# A nanobody against a polymer-forming cytoskeletal protein

The starting design is a 122-residue nanobody that sits across a helix and a neighbouring face of strands on its target, a polymer-forming cytoskeletal protein from Spirochaetota. All structures and binding outcomes here are computed predictions, not measurements.

Target sequence: MPIDEFNKIDEEYFTTTLEEDFYFEGDLKTEQSLIVKGIVKGTLQTSGLLVVGPNSTITADVRAKKLQCFGKIIGNILVEDDVYFHSPSIITGDVSAPEITLENGCILNGRVTMKK

Starting nanobody: QVQLQESGGGLVQAGGSLRLSCAAAGRTFLILLTGWFRQAPGKEREFVGTMRGFDDRTYYADSVKGRFIISRDNAKNTVYLQMNSLKPEDTAVYYCAARVLDRRTLGSYLYWGQGTQVTVSS

Here is the predicted structure of the unmutated complex.
């Protein structure tokens, strides 16, 4: 089915989902985009899109190409393109990216640097 | 809510070229992946090609590889399908599709545009 082929391409090459029971402590590095619903501590790096789920807690320095955050991040965030913080995300640490958007109801405790 | 609108379809002679556009509106930041599909009369909808929403990596069906090129204009939230060396068997309704993040579940679902007709005459 054409829809199945589209899904297979997405699953194999573009996006990995780490479910709510996922727990990792260490250095997590991938070229794939990640949807993280669980807990990550240490460092978290992707060359793609990082999505942080509403029940996810990331206690890590984060590097990504793009970030969409619905949950909690404790650590410094460096993003190459753009960051979108969805309500009611909570960020503690410094955020650096060319473009940063915060929805009403987000909490950001730290420095924000919008570099070009 | 994401809305997709295709445009650029029409009648073209074999060997010709056509560029389709897929304009996205609404919460476009939820789009993970954009792709092109097509459906000829009496046939199943088939995959044409896809582009990842955050870089320029592309993938194509074998039947169009080397002839079709997907590109993007982020300022316009628009994805293009450049169709070259068109053949009569490329005649179909072409659909833009997006895999969209569900904000509640963080799963994803496919959202489809309305389609645009491409007819290649010999």
């Amino acid at each position: 089915m054409p829809i199945d082929e589209f899904n297979k391409i997405d699953e194999e090459y573009f996006t990995t989902t780490l479910e709510e029971d996922f727990y990792f402590e260490g250095d997590l590095k991938t070229e794939q985009s990640l949807i993280v619903k669980g807990i990550v501590k240490g460092t978290l790096q992707t060359s793609g899109l990082l999505v942080v789920g509403p029940n996810s807690t990331i206690t890590a320095d984060v590097r990504a190409k793009k970030l969409q955050c619905f949950g909690k991040i404790i650590g410094n965030i460096l993003v190459e393109d753009d960051v979108y913080f969805h309500s009611p995300s909570i960020i503690t640490g410094d955020v650096s990216a060319p473009e940063i958007t915060l929805e009403n109801g987000c909490i950001l405790n730290g420095r924000v640097t919008m570099k070009k | 809510q994401v809305q997709l609108q295709e445009s650029g379809g029409g009648l073209v002679q074999a060997g010709g070229s056509l560029r389709l556009s897929c304009a996205a509106a609404g919460r476009t930041f939820l789009i993970l992946l954009t792709g092109w599909f097509r459906q000829a009369p009496g046939k199943e909808r088939e995959f044409v090609g896809t582009m990842r929403g955050f870089d320029d990596r592309t993938y194509y069906a074998d039947s169009v590889k080397g002839r079709f090129i997907i590109s993007r204009d982020n300022a316009k939230n628009t994805v293009y399908l450049q169709m070259n060396s068109l053949k009569p068997e490329d005649t179909a309704v072409y659909y833009c599709a997006a895999r969209v993040l569900d904000r509640r579940t963080l799963g994803s679902y496919l959202y489809w545009g309305q389609g645009t007709q491409v007819t290649v005459s010999s």

Numbering is sequential along each chain, with no antibody scheme. Target residues are always labelled as such; the rest belong to the nanobody.

Framework residues Phe37 and Phe47 join Leu33 in CDR1, Tyr59 in CDR2 and Leu110 in CDR3 to cover the helix, which presents target Phe6, Ile9 and Phe14. Arg99 forms a salt bridge with target Asp10. On the strands, Phe54 lies against target Leu49, while Leu101 rests on target Val51 and nearby Phe70. Each candidate adds mutations to the working design, the best so far, and is compared with it.

## The helix and the loops around it

The first candidate, Arg52Val with Phe54Tyr, is predicted to bind more weakly than the working design. In CDR2, Arg52 packs against target Phe14, and Phe54 against target Ser33, Gly48, Leu49 and Lys66. Valine may fall short of the helix, and tyrosine adds a hydroxyl beside a partly nonpolar patch. The candidate cannot be placed reliably, so these are inferences.

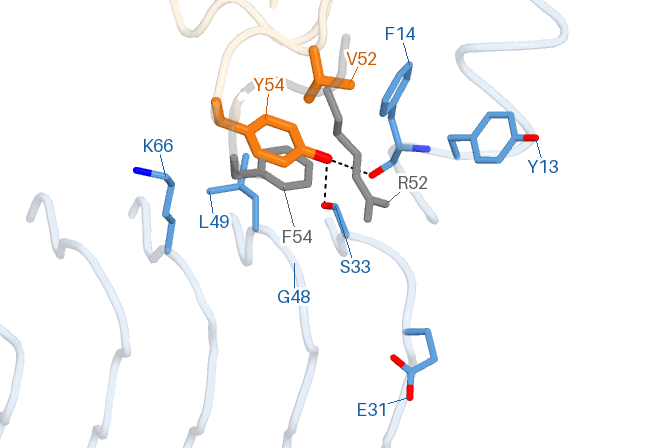
Arg52Val and Phe54Tyr near target Phe14, Leu49 and Lys66, with old side chains gray, new ones orange and target residues blue. Each close-up shows one of several predicted models, with close polar atoms joined by dashes; a bond that most other predictions lack is treated as absent in the text.

The predicted effect of Arg57Pro with Arg99Lys is a reduction in binding. Arg57 in CDR2 only grazes target Glu31, but Arg99 in CDR3 engages both target Asn7 and Asp10. No convincing complex emerges. Lysine keeps the charge without arginine's broad hydrogen-bonding group, though proline could equally be distorting CDR2.

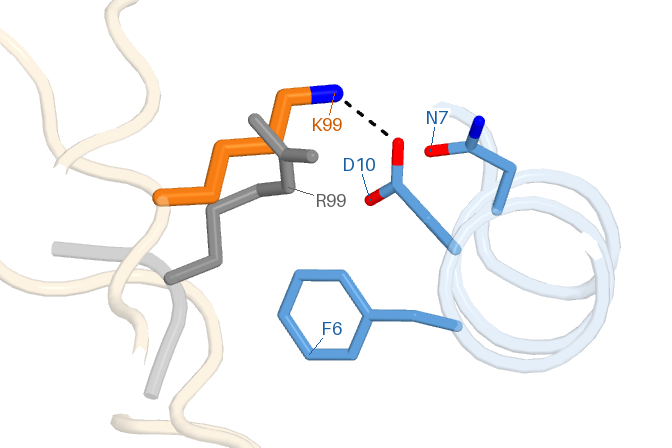
Arg99Lys beside target Phe6, Asn7 and Asp10.

With Arg52Val and Arg103Tyr, predicted affinity falls. Arg103 in CDR3 lies on target Phe70, hydrogen-bonds to target His86 and pairs with target Glu103. Tyrosine cannot form that salt bridge, but Arg52 is also missing again, and the uncertain placement leaves the cause open.

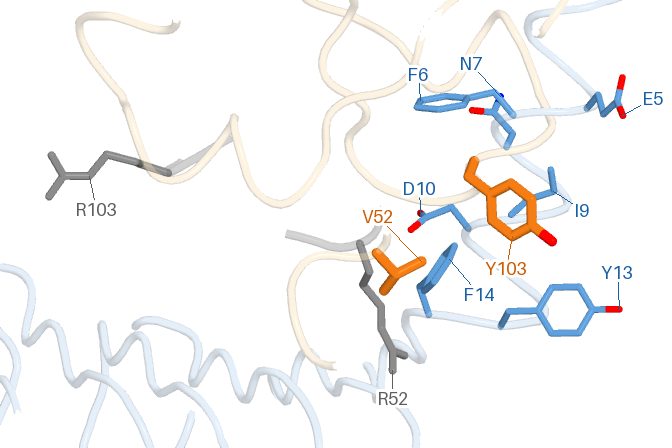
The Arg103Tyr and Arg52Val candidate laid onto the earlier design's pose, with target Phe6, Asp10, Tyr13 and Phe14.

Gly35Asp with Arg103Lys gives weaker predicted binding than the working design, and no dependable binding mode. Gly35 in CDR1 sits just off target Phe6, probably a poor place to bury a charge. Lysine at 103 could still pair with target Glu103, but may not reproduce arginine's other contacts.

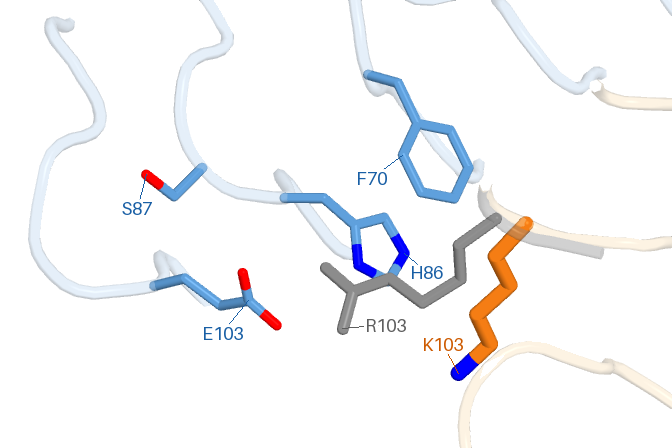
Arg103Lys near target Phe70, His86 and Glu103.

The modelled effect of Leu33Arg with Asp55Leu is a loss of binding strength. Leu33 nestles among target Phe6, Asp10 and Phe14, whereas Asp55 in CDR2 merely brushes target Lys65. The new arrangement is unresolved. Arginine might seem a good partner for the aspartate, but the flanking rings probably favor a nonpolar residue. The starting design remains the working design.

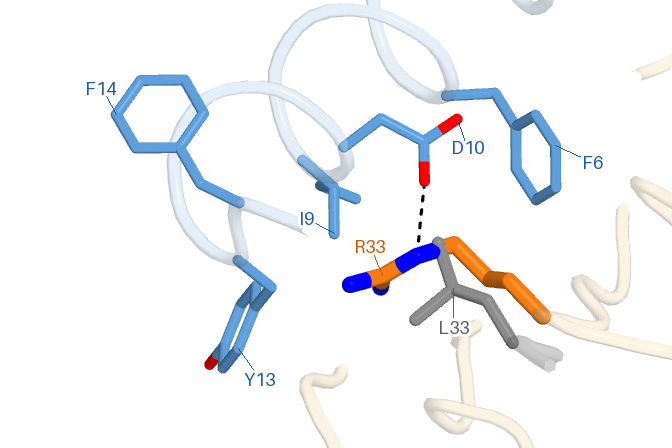
Leu33Arg among target Phe6, Asp10 and Phe14.

## The strand face and its edges

With Phe29Tyr and Leu33Val, predicted affinity rises. Tyr29 in CDR1 keeps the backbone hydrogen bond to target Gln68 and the packing on target Tyr84 and His86, and adds a hydrogen bond to that tyrosine. The shorter Val33 still meets target Phe6 and Asp10 but no longer reaches target Phe14. The new bond may outweigh the lost packing, though neither mutation is tested alone. Both are carried forward.

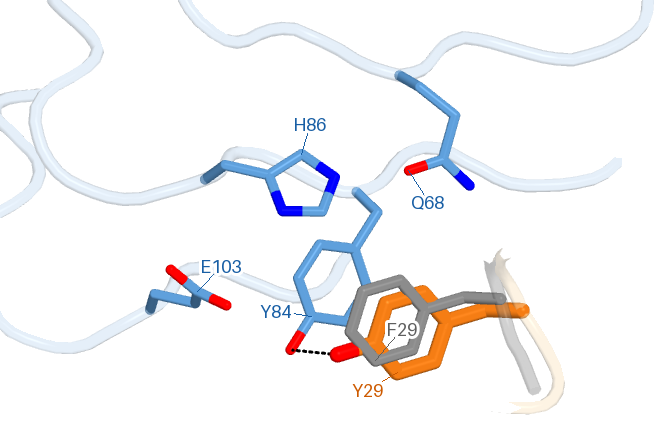
Phe29Tyr beside target Gln68, Tyr84 and His86.

Phe54Val with Leu110Asp is predicted to bind more strongly than the working design. Val54 retains target Gly48, Leu49 and Lys66 and adds target Lys65, suggesting that a compact nonpolar group suffices here. Asp110 touches target Phe6 as leucine did, so its contacts reveal no clear advantage. Elsewhere, Ala97 gains target Phe6 while Trp112 loses target Ile3. Both mutations join the working design.

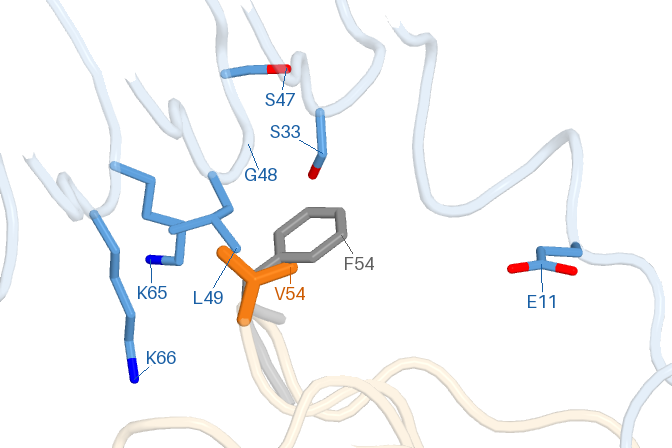
Phe54Val against target Gly48, Leu49, Lys65 and Lys66.

The computed effect of Leu30Phe with Leu101Ile is a reduction in binding. Leu30 in CDR1 only skims target Gln68 and His86, while the larger Phe30 packs on target Gln68 and Phe70. Ile101 trades target Val51 and Phe70 for target Ile35. Meanwhile, Tyr29 loses its hydrogen bonds. The ring and the differently branched isoleucine appear to rearrange the patch, giving up established contacts to make new ones.

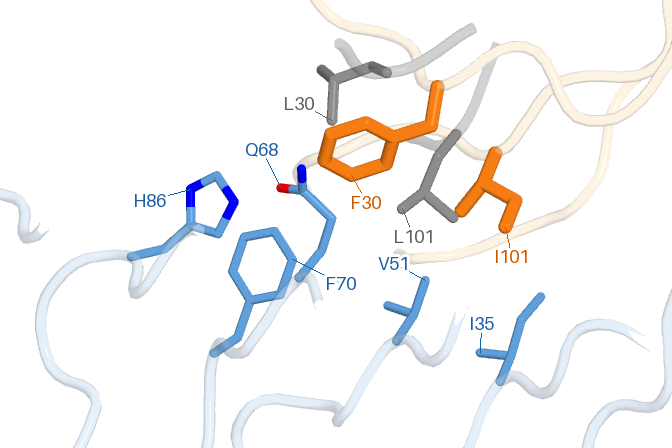
Leu30Phe and Leu101Ile among target Ile35, Val51, Gln68 and Phe70.

With Gly53Arg and Val54His, predicted affinity falls sharply, and the nanobody finds no clear seat. Gly53 lies close to target Lys66, so arginine would bring both bulk and like charge. Histidine puts a polar ring where valine covers target Leu49. Either could unsettle CDR2.

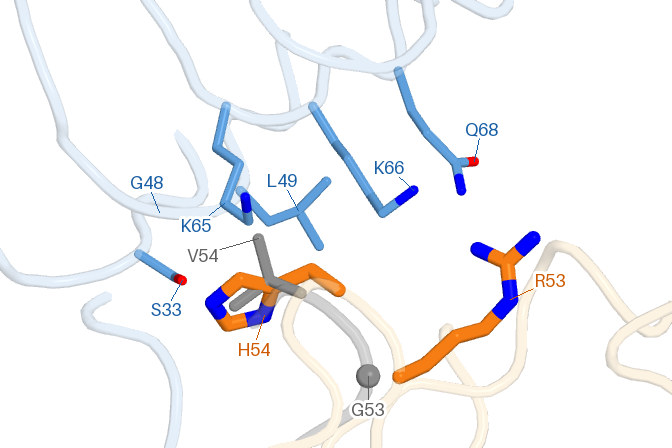
Gly53Arg and Val54His near target Leu49, Lys65 and Lys66.

Val54Gly with Thr105Lys is expected to bind far more weakly than the working design. Glycine removes the side chain that packs on target Leu49. In CDR3, Thr105 lightly touches target Lys37, which a second lysine might repel. With no trustworthy complex to inspect, both explanations stay tentative.

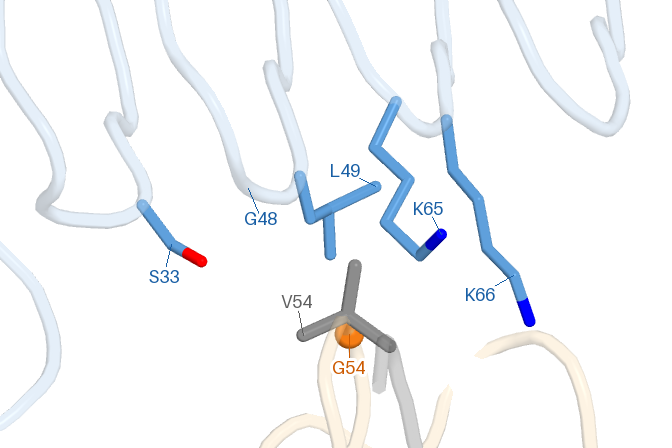
Val54Gly beside target Gly48, Leu49 and Lys66.

The predicted effect of Arg52Leu with Leu106His is a large reduction in binding. At this stage Arg52 hydrogen-bonds to the backbone of target Tyr13, which a leucine side chain cannot do. Leu106 in CDR3 covers target Ile35, Lys37, Val51, Pro54 and Phe70, a mostly nonpolar surface that probably suits histidine less well. The candidate's position is uncertain.

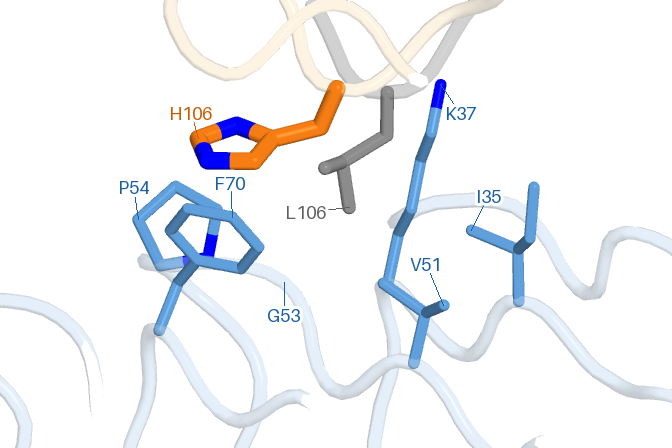
Leu106His near target Ile35, Val51, Pro54 and Phe70.

## CDR1 and CDR3 across both surfaces

With Tyr29Phe and Tyr109Asp, predicted affinity rises. The restored Phe29 gives up tyrosine's hydrogen bonds and packs on target Gln68, Phe70 and His86. Position 109 in CDR3 makes no lasting contact before or after, so contacts cannot explain its role. Elsewhere, Leu30 reaches target Leu49, Arg52 bonds to the backbone of target Glu31, and Arg57 forms a salt bridge with that glutamate. The gain may reflect a general reseating, and both mutations are kept.

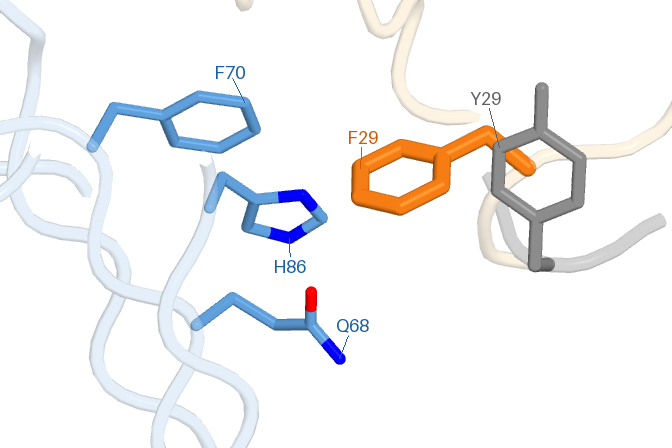
Tyr29Phe near target Gln68, Phe70 and His86, with the old binder laid onto the new pose.

Val33Leu with Thr105Gly gives stronger predicted binding than the working design. Val33 by now touches only target Phe6, and leucine reaches target Asp10 and Phe14 again. Gly105 sits lightly against target Val51, Gly53, Pro54 and Phe70, perhaps letting CDR3 settle without a side chain in the way. Arg52 also gains a bond to the backbone of target Phe14. Both mutations are adopted. Leucine has now left and returned in improving pairs, a reminder that a paired result cannot rank its individual mutations.

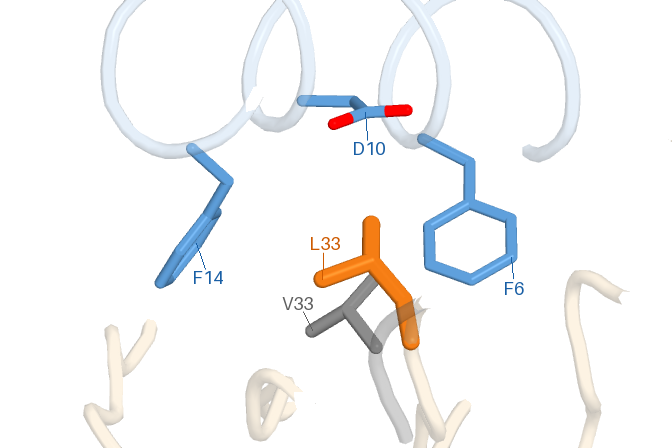
Val33Leu among target Phe6, Asp10 and Phe14.

The modelled effect of Arg104Gln with Asp110Tyr is a steep drop in binding. Position 104 in CDR3 only grazes target Pro54 and Phe70 either way. Tyr110 keeps target Phe6, loses target Ile3, and hydrogen-bonds to target Asn7 and Asp10. However, Phe37 and Arg45 lose target Pro2, and Arg52 loses its bond to target Phe14. The large ring may shift the helix, costing more than its new bonds repay.

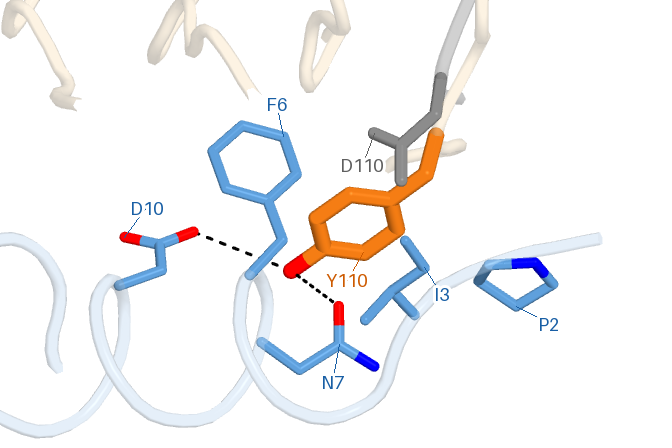
Asp110Tyr beside target Ile3, Phe6, Asn7 and Asp10.

With Leu101Asn and Arg104Ile, predicted affinity falls a long way, and no reliable complex forms. Leu101 lies on target Val51, Gln68 and Phe70, where a polar amide would probably replace its hydrophobic packing poorly. Arg104 contributes little direct contact, but both candidates that replace it fare badly, so it may matter too.

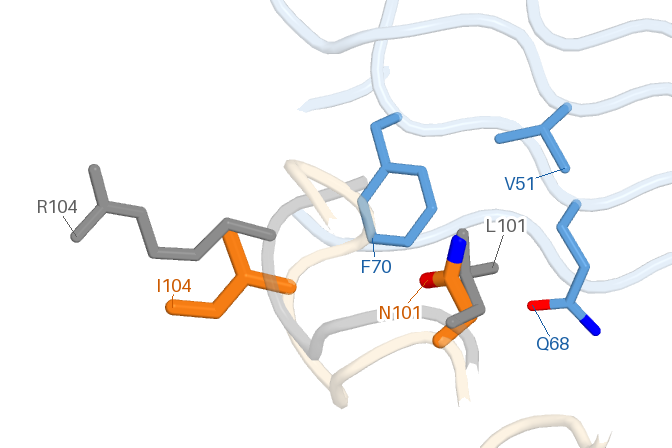
The Leu101Asn and Arg104Ile candidate laid onto the earlier design's pose, with target Val51, Gln68 and Phe70.

## Where the helix meets the strands

Gly35Ser with Arg52Lys is predicted to bind much more weakly than the working design. Arg52 now packs on target Phe14 and hydrogen-bonds to its backbone, to the backbone of target Glu31, and to target Ser33. Lysine's single amino group is unlikely to span these partners, and serine may crowd target Phe6. The model offers no firm placement to distinguish the two.

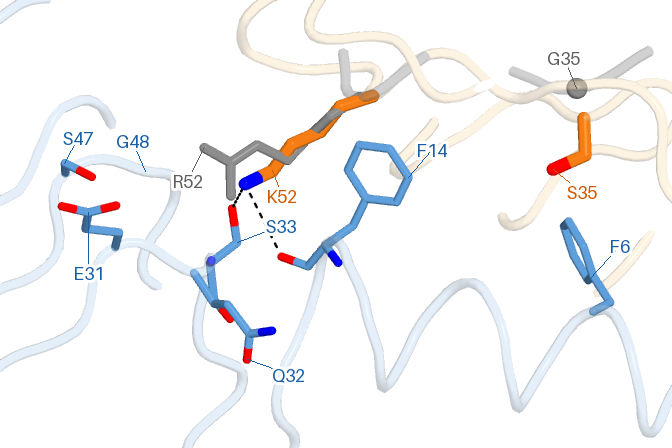
Gly35Ser and Arg52Lys near target Phe6, Phe14, Glu31 and Ser33.

The computed effect of Leu30Tyr with Leu106Gly is a marked reduction in binding, with the arrangement left in doubt. Leu30 fits against target Leu49 and Gln68, where a ring may be too large, as Phe30 also suggests. Leu106 packs on target Pro54 and bonds through its backbone to target Lys37. Glycine could keep that bond, but removes the packing and may loosen the loop.

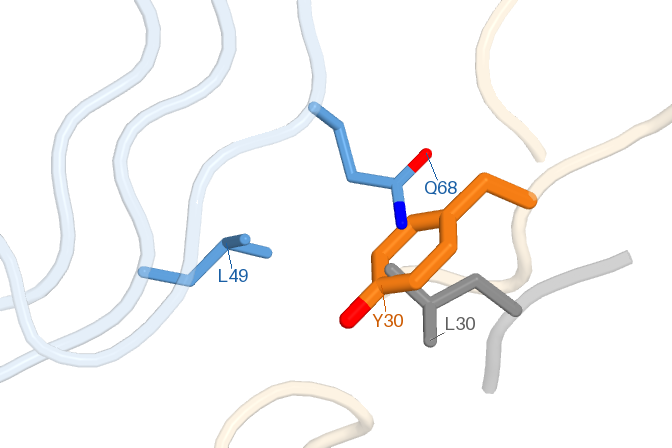
Leu30Tyr beside target Leu49 and Gln68.

With Leu32Trp and Leu33Met, predicted affinity falls. Leu32 in CDR1 hardly touches target Leu49, whereas Trp32 packs on target Ile35 and hydrogen-bonds to target Asp10. Met33 keeps leucine's partners and adds target Ile9. Yet Arg52 loses its bond to target Ser33, and Tyr59 leaves target Phe14. Extra bulk in CDR1 may be disturbing CDR2.

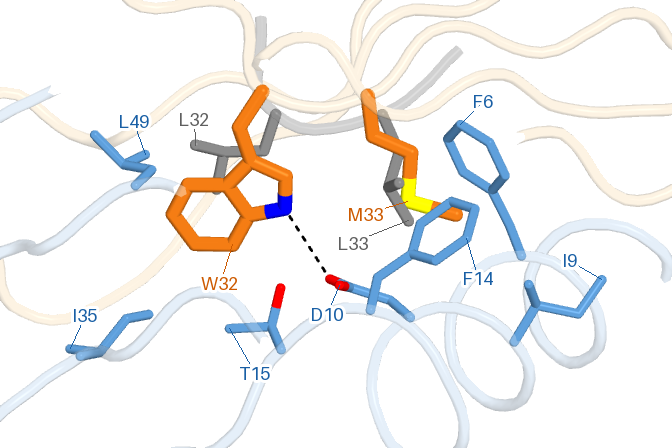
Leu32Trp and Leu33Met among target Phe6, Asp10, Phe14 and Ile35.

Gly35Arg with Gly105Arg gives far weaker predicted binding than the working design, and no credible fit. One glycine lies next to target Phe6, the other next to target Val51, Pro54 and Phe70. Long charged side chains probably find neither room nor suitable partners in these spots.

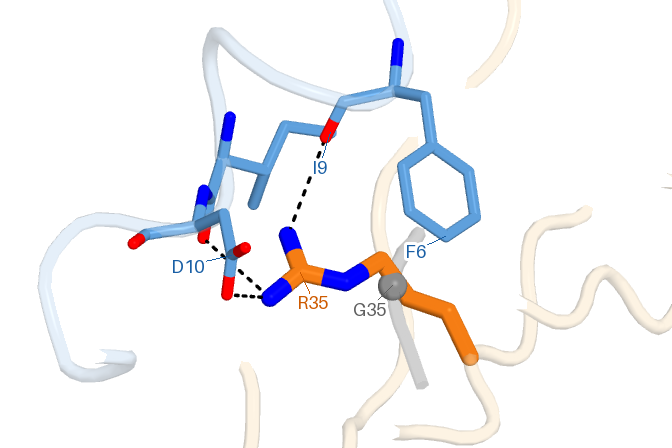
Gly35Arg near target Phe6, Ile9 and Asp10.

## What this target wants

The best design overall is the working design reached with Val33Leu and Thr105Gly. Positions 29 and 33 have reverted, so it differs from the start by Phe54Val, Thr105Gly, Tyr109Asp and Leu110Asp. It is predicted to bind far better than the start, and its interface is modelled with confidence.

Final nanobody: QVQLQESGGGLVQAGGSLRLSCAAAGRTFLILLTGWFRQAPGKEREFVGTMRGVDDRTYYADSVKGRFIISRDNAKNTVYLQMNSLKPEDTAVYYCAARVLDRRGLGSDDYWGQGTQVTVSS

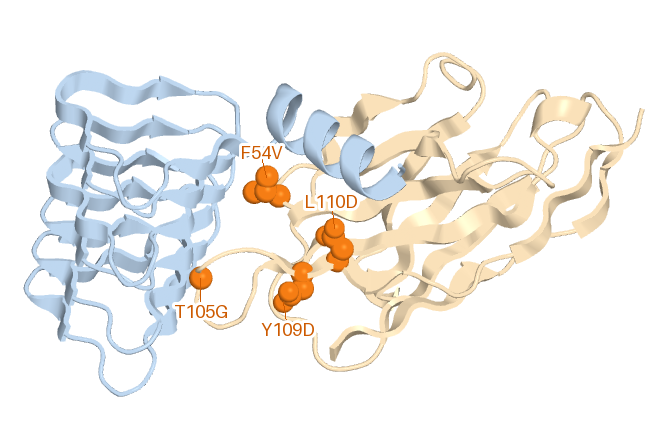
The whole final complex, with the target pale blue, the binder pale orange and side chains that differ from the start as orange spheres.

Because mutations come in pairs, preferences at single positions remain inferences. On the helix, the predictions favor nonpolar cover for target Phe6, Ile9 and Phe14, supplied by Leu33, Phe37, Phe47 and Tyr59. They also favor arginine at 99, facing target Asn7 and Asp10, and at 52, linking the helix to target Glu31 and Ser33, with Arg57 alongside.

Across the strands and adjoining loops, they favor moderately sized aliphatic side chains: Leu30 and Val54 on target Leu49, Leu101 on target Val51 and Phe70, and Leu106 on target Pro54. Glycine suits the close approaches at 35, 53 and 105. The aspartates at 109 and 110 accompany gains that their contacts do not explain.

The predictions weigh against substituting lysine for the interface arginines, against polar groups or glycine at 54, 101 and 106 where these were tried, and against new aromatic bulk at 30, 32 and 110. An added contact seems to help only if the nanobody stays well seated on both the helix and the strands.